The target is a dipeptidylpeptidase IV N-terminal domain-containing protein.

Target sequence: MRPWSLPLDGEELRTRRRRRPRLLQHRIAFNRIGPIRTGLFIADADGRNEKSVLPAESLDYNASFSSDGRWIIFTSERAGSADIYWVHPDGSGLERLTSDPAYEDQAALSPDGSTLAFVSTRGSGMADIWLLDLATRGYRNLTNHPSNFRPSWSVPLGVD

Starting minibinder: MSALEEAAERFGIKLRRRKDGRITLIVPRNPDFMLKVREFLRRVREEYRRRNPNVEVDVIFVDDPDDFDDVAIYFDPDDLR

This is the structural model for those sequences.
């Protein structure tokens, strides 16, 4: 169940043993859904010292810190579609990183900060893993075998 | 069990109720369910905006559901003494 382990140079960003506890024990980023204090927050790992980073009127989700702690990466619908954003923990530097009208989510920034990996329905309409080079803003589809590994949720789930 | 708890169980989302009335959702990142999880969160937002204006819901996304057992995220510190 690790469909978005990233094949980076050096790689292996394997989210298994090494992402452990000591870094996660320091701070967390989370999304608050509430009537009064909605938005992106950070806190210590024990829940103390929470701080609002970015208020939001849109649905925001999937917040996480970059590995160096300088960025919080998250998905937001503030521009109408689900797109990837980043922001500094102090609330400065908010930038929209993806702008395709397709659904984009589940982003992770490479440890050196050069590459954003994310899930997108662009292209075939299937949920594939894509890479964005942040210097060139070029995109690359990393996933090339969608039918066996990625269920076709581009087929309407029914109209529910 | 509430509709929130039933839907959370369906997607492997863990729900914790805190003593101060806040609810914490621990959500595994899973591309196979991302649209359904997004719709679930939208409904949580609407329900609590309209029916429970005094309840806040915090959402923590994790890569591995087993990792949330290793982290004391959102425990009420007063419960630990």
């Amino acid at each position: 169940m690790r469909p978005w382990s990233l094949p980076l140079d050096g790689e292996e960003l394997r989210t298994r043993r090494r992402r452990r506890p000591r870094l996660l024990q320091h701070r967390i980023a989370f999304n608050r859904i509430g009537p009064i204090r909605t938005g992106l927050f950070i806190a210590d790992a024990d829940g103390r010292n929470e701080k609002s980073v970015l208020p939001a009127e849109s649905l925001d989700y999937n917040a996480s810190f970059s590995s160096d702690g300088r960025w919080i990466i998250f998905t937001s619908e503030r521009a109408g579609s689900a797109d990837i954003y980043w922001v500094h923990p102090d609330g400065s530097g908010l930038e929209r990183l993806t702008s395709d009208p397709a659904y984009e989510d589940q982003a992770a920034l490479s440890p050196d900060g050069s590459t954003l990996a994310f899930v997108s329905t662009r292209g075939s309409g299937m949920a594939d893993i894509w890479l964005l080079d942040l210097a060139t803003r070029g995109y690359r589809n990393l996933t090339n075998h969608p039918s066996n590994f990625r269920p076709s949720w581009s087929v309407p789930l029914g109209v529910d | 069990m509430s509709a929130l708890e039933e839907a959370a169980e369906r997607f492997g989302i863990k729900l914790r109720r805190r003593k101060d009335g806040r609810i914490t959702l621990i959500v595994p990142r899973n591309p196979d369910f991302m649209l359904k999880v997004r719709e679930f969160l939208r409904r949580v937002r609407e329900e609590y905006r309209r029916r429970n204006p005094n309840v806040e819901v915090d959402v923590i996304f994790v890569d591995d559901p087993d990792d949330f057992d290793d982290v004391a995220i959102y425990f009420d510190p007063d419960d630990l003494r």

The structures and binding outcomes described here are computed predictions, with no experimental measurements behind them.

In round 1, R29G is predicted to be harmful for binding. In a binder loop, Arg29 hydrogen-bonds to target Asn62 and the backbone of Ala63. Glycine has no side chain to supply these bonds, which may explain why the variant cannot be placed reliably. The starting sequence remains the working design.

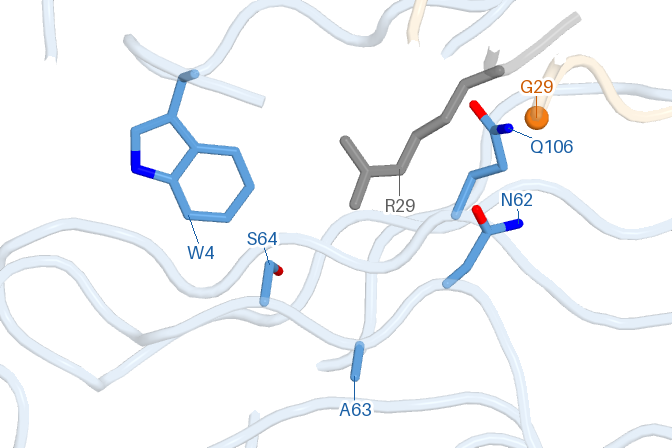
R29G beside target Asn62, Ala63 and Ser64, with the old side chain in gray, the new residue in orange and target residues in blue. Throughout, dashed lines are the polar contacts of just the one model drawn; only those that persist from model to model count as bonds in the text.

Computed against the working design, L41K in round 2 is strongly negative for binding. Leu41, on the binder's second helix, lightly touches target Ile33, Leu59 and Tyr61. The lysine variant has no dependable pose, plausibly because a charge is costly beside this hydrophobic patch.

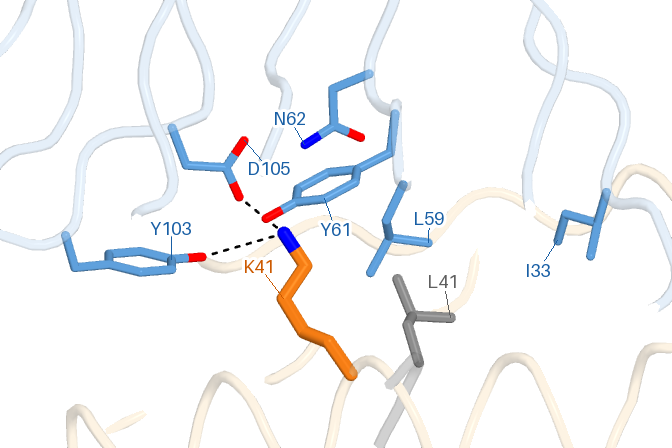
L41K with target Ile33, Leu59 and Tyr61.

After V59Y/I60M in round 3, the binder is expected to hold the target far more loosely. In its third strand, Val59 pairs backbones with target Asn31 and rests on Ile33, while binder Ile60 grazes target Ile28 and Phe30. No convincing complex emerges. The altered side chains may disrupt strand pairing, but neither can be blamed individually.

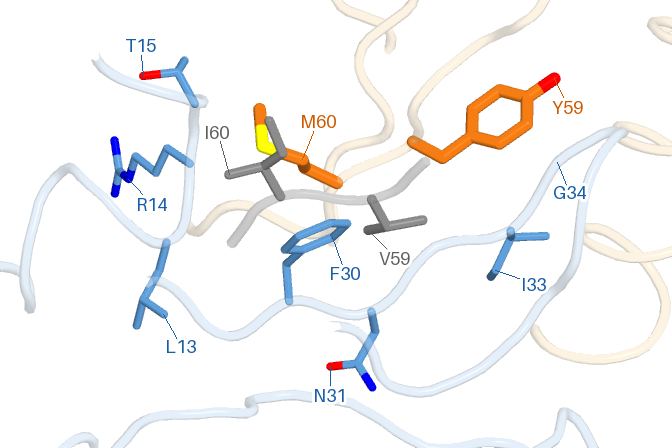
V59Y/I60M with target Phe30, Asn31 and Ile33.

Summed up briefly, the prediction for R43K/D63I in round 4 is much worse. Neither Arg43 in the binder's second helix nor its loop residue Asp63 makes a lasting target contact, so the contacts do not explain why the pose becomes uncertain.

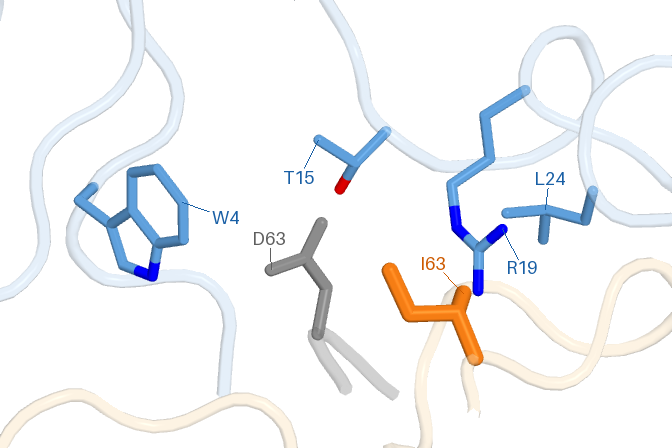
D63I, laid onto the earlier pose, with target Trp4, Thr15, Arg19 and Leu24.

For binding to the target, I73V in round 5 is predicted to be inconsequential. Ile73, in the binder's third helix, only brushes target Ala45, and valine gives up that marginal contact. The working design keeps isoleucine.

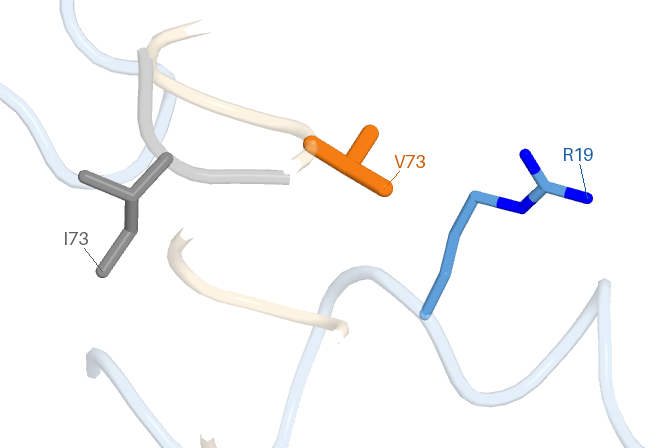
I73V with target Arg19, the old binder laid onto the new pose.

Round 6 compares R38D/F61H with the working design, and the computed outcome is strongly negative. Arg38, on the binder's second helix, lies against target Tyr61 and Tyr103 and forms a salt bridge with Glu77. Phe61, on its third strand, meets target Tyr61 and Asn62. The variant has no trustworthy pose. Aspartate could repel target Glu77, although histidine may share the responsibility.

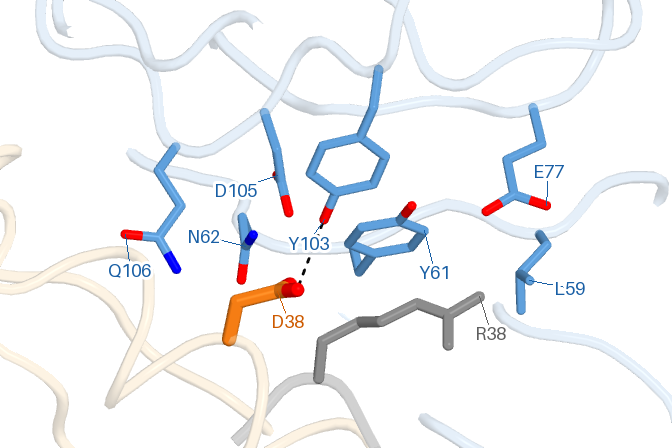
R38D with target Tyr61, Glu77 and Tyr103.

After R29N/V55I in round 7, the modelled binder holds on more loosely. Binder Asn29 still hydrogen-bonds to target Asn62 and now touches Gln106, but loses the bond to Ala63. Binder loop position 55 continues to skim target Gly34 and Pro35, and now Ile33. The pose shifts, and binder Arg42 gains a salt bridge to target Glu77. Together with round 1, this suggests that arginine's reach matters at position 29.

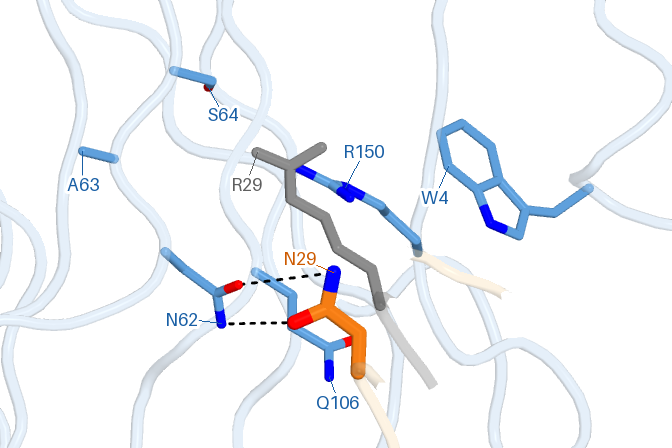
R29N with target Asn62, Ala63 and Gln106.

In a word, the prediction for Y48L/L80V in round 8 is better. Tyr48, on the binder's second helix, has no stable partner, whereas leucine settles against target Gly34 and Pro35. Binder Arg49 also reaches Pro35, although binder Asp58 approaches the like-charged target Glu50. A compact aliphatic side chain plausibly suits this nonpolar target loop. Binder loop position 80 stays out of contact, but its effect is not isolated. Both substitutions enter the working design.

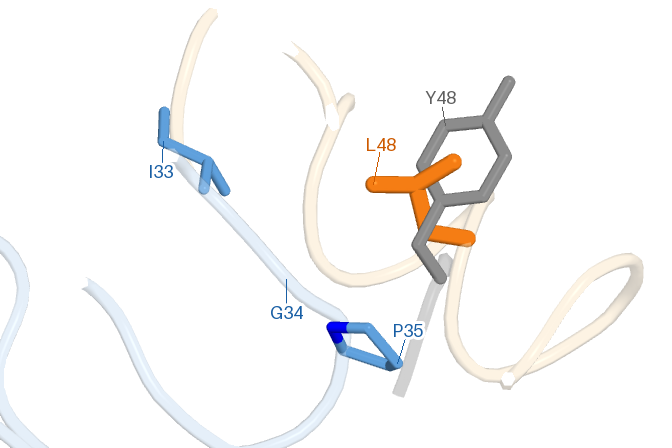
Y48L with target Ile33, Gly34 and Pro35.

D76N, in round 9, is predicted to be beneficial for binding and is carried forward. Binder loop residue Asp76 has no persistent contact, while asparagine just reaches target Asp46. Removing a negative charge probably eases the approach to this acidic residue.

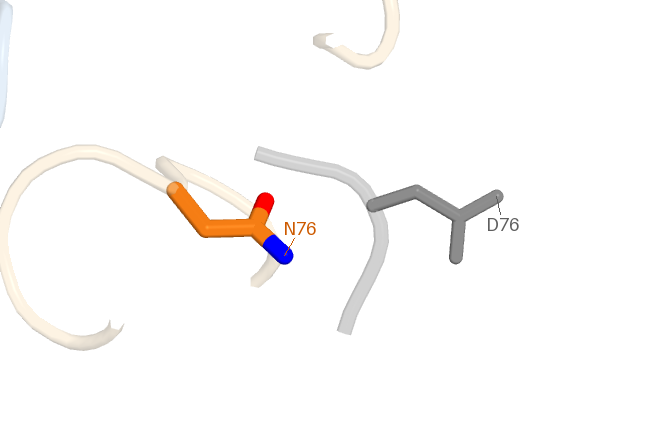
D76N, the old binder laid onto the new pose, with no target residue near enough to draw.

Computed against the updated working design, M34A/I73D in round 10 is positive for binding. Met34, on the binder's second helix, contacts target Tyr103, Gln106 and Val119, of which alanine retains only Gln106. Binder position 73 has no regular partner before or after. Elsewhere, binder Arg29 gains a hydrogen bond to target Ser64, and binder Ile60 packs against target Ile28. The smaller residue may let the binder seat better, though the credit cannot be divided. Both substitutions are kept.

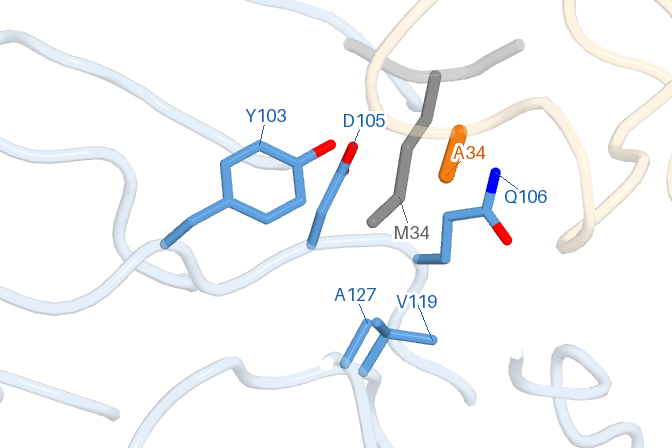
M34A with target Tyr103, Gln106 and Val119.

After I26V/Y74E in round 11, the binder is expected to grip less tightly. Tyr74, in its third helix, by now hydrogen-bonds to target Arg20 and lies against Arg20, Leu24, Ala45 and Asp46. Glutamate only skims this area, and binder Arg29 and Arg45 lose hydrogen bonds. Position 26, in the binder's second strand, remains out of contact.

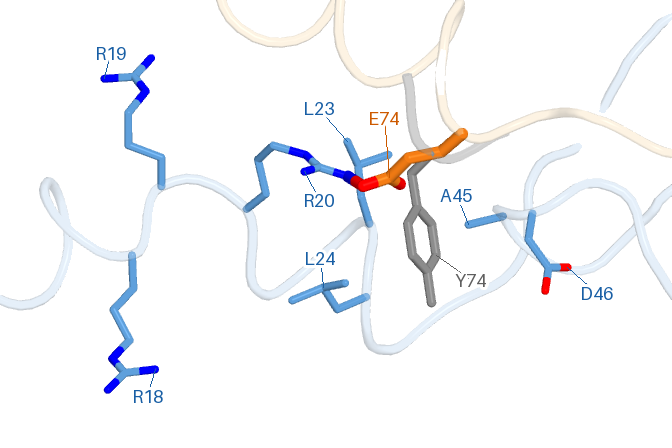
Y74E with target Arg20, Leu24, Ala45 and Asp46.

The one-word prediction for E56D/F61T in round 12 is neutral. In the binder's third strand, Asp56 trades glutamate's salt bridge with target Arg32 for hydrogen bonds to the Ile36 and Arg37 backbones. Binder Thr61 gives up packing against target Tyr61 but hydrogen-bonds to Asn62. Binder Arg45 exchanges bonds to the target backbone at Gly34 and Ile36 for one at Ser58. Gains and losses apparently balance, and the pair is not adopted.

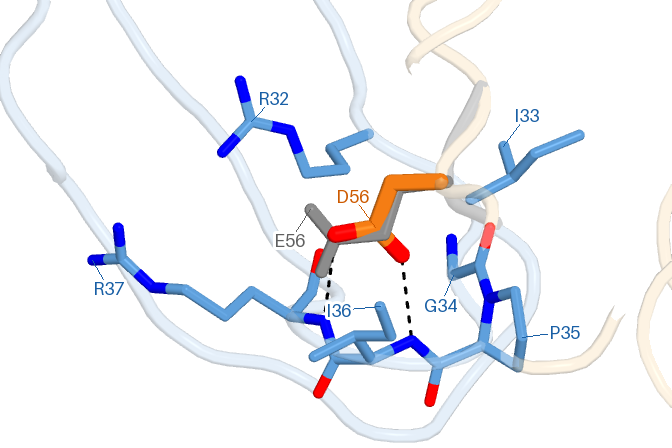
E56D with target Arg32, Ile36 and Arg37.

For binding, N76D/R81E in round 13 is predicted to be harmful. In the working design, loop residue Asn76 now shares a backbone hydrogen bond with target Asp46, and the binder's terminal Arg81 grazes target Arg48. Both contacts vanish, as does the salt bridge from binder Glu56 to target Arg32. Renewed repulsion from Asp46 would agree with round 9, though R81E may contribute.

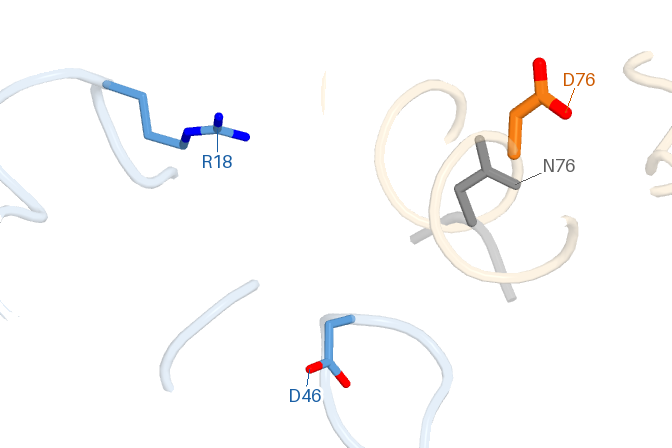
N76D with target Arg18 and Asp46.

Round 14 sets Y74E alone against the working design, and the computed outcome is negative. Glutamate contacts target Ala45 and Asp46 but loses the tyrosine's hold on Arg20 and Leu24. This substitution is therefore unfavorable even without I26V, probably because it removes a broad ring and places a negative charge beside target Asp46.

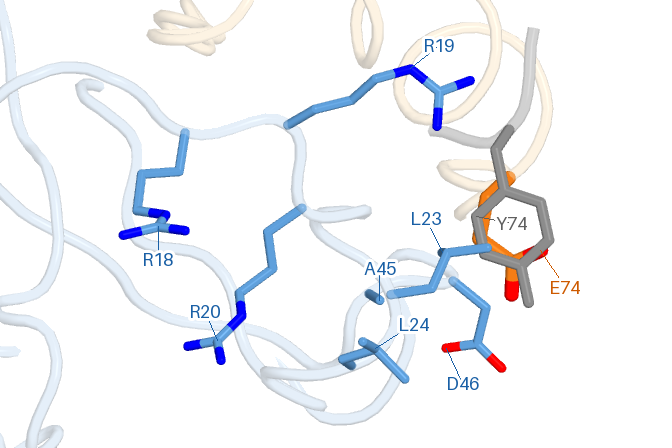
Y74E among target Arg20, Leu23, Leu24, Ala45 and Asp46.

After L48P/F61R in round 15, the predicted hold on the target is looser. Proline loses the leucine's packing against target Gly34 and Pro35 and may distort the binder's second helix. Binder Arg61 hydrogen-bonds to the backbones of target Asn62 and Ala107 but leaves Tyr61. Since round 12 tolerates a polar residue at binder position 61, proline is a reasonable, unproven suspect.

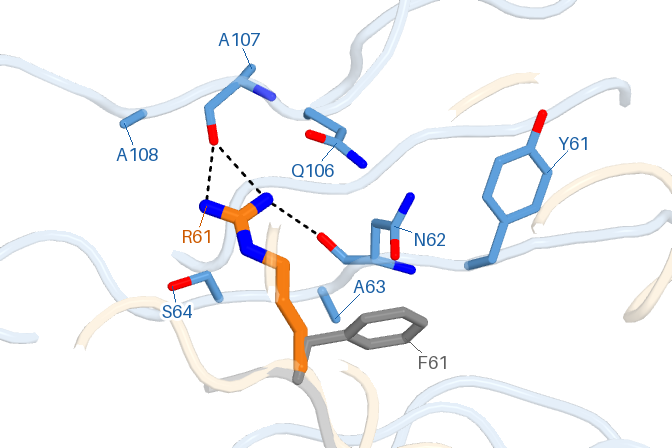
F61R with target Tyr61, Asn62 and Ala107.

Put briefly, the prediction for R18Y in round 16 is much worse. Neither residue at this site in the binder's first strand keeps contact with the target, yet the pose shifts and binder Arg29 and Arg45 lose hydrogen bonds. The effect seems indirect, and local contacts do not explain it.

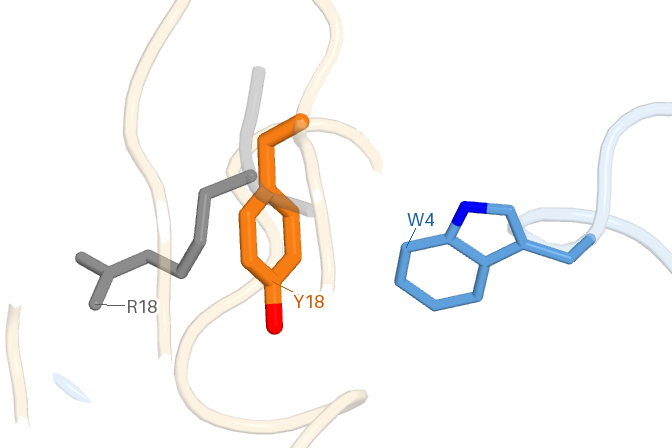
R18Y with target Trp4.

V57N/P77A, in round 17, is predicted to be very harmful for binding. Val57, in the binder's third strand, pairs backbones with target Ile33, and binder loop residue Pro77 rests on target Gly47. The variant cannot be positioned with confidence. Asparagine favors strands less than valine does and may weaken the pairing, while alanine may loosen the loop.

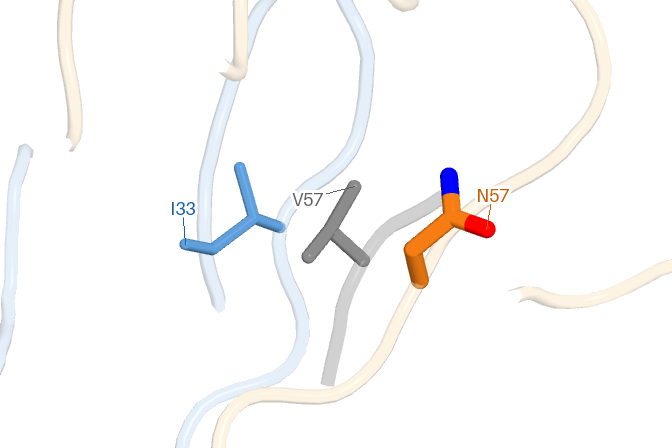
V57N with target Ile33.

Computed against the working design, N76K/R81Q in round 18 is negative for binding. Binder Lys76 loses the backbone bond to target Asp46, and binder Gln81 the slight contact with target Arg48. Binder Ile60 and Phe75 also lose packing against target Ile28 and Phe30, respectively. Lysine's failure to engage Asp46 suggests that loop geometry matters as well as charge, although the two substitutions are not separated.

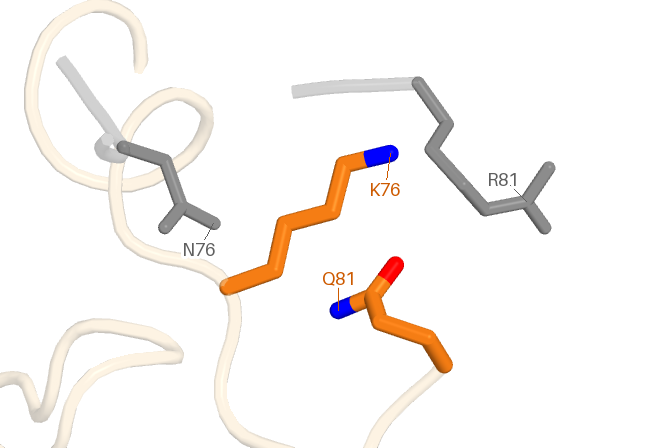
N76K/R81Q, the old binder laid onto the new pose, with no target residue near enough to draw.

The best design overall is that of round 10, which carries M34A/Y48L/I73D/D76N/L80V and is predicted to bind far better than the starting design, with a confidently modelled interface.

Final sequence: MSALEEAAERFGIKLRRRKDGRITLIVPRNPDFALKVREFLRRVREELRRRNPNVEVDVIFVDDPDDFDDVADYFNPDDVR

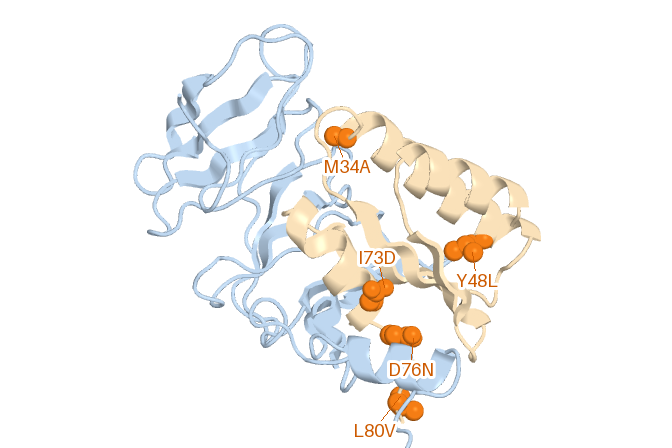
The final complex, with the target in pale blue, the binder in pale orange and side chains that differ from the start as orange spheres.

The predictions favor a binder whose third strand pairs with target Asn31 and Ile33, using β-branched residues such as Val57, Val59 and Ile60. Along its second helix, they favor leucine at 41 against target Ile33 and Tyr61, leucine at 48 against target Gly34 and Pro35, and arginine at 38 beside target Glu77 and Tyr103, while alanine suffices at 34. Binder Arg29 supplies a long hydrogen-bond donor for the target loop from Asn62 to Ser64, and binder Arg45 reaches the target backbone, though its partners can vary. Near target Asp46, the preferred binder residues are aromatic Tyr74 and neutral Asn76.

Single substitutions argue against glycine at binder position 29, lysine at 41, glutamate at 74 and tyrosine at 18. With less certainty, paired substitutions argue against an acid at 38, proline at 48, asparagine at 57, a bulky ring at 59 and lysine at 76.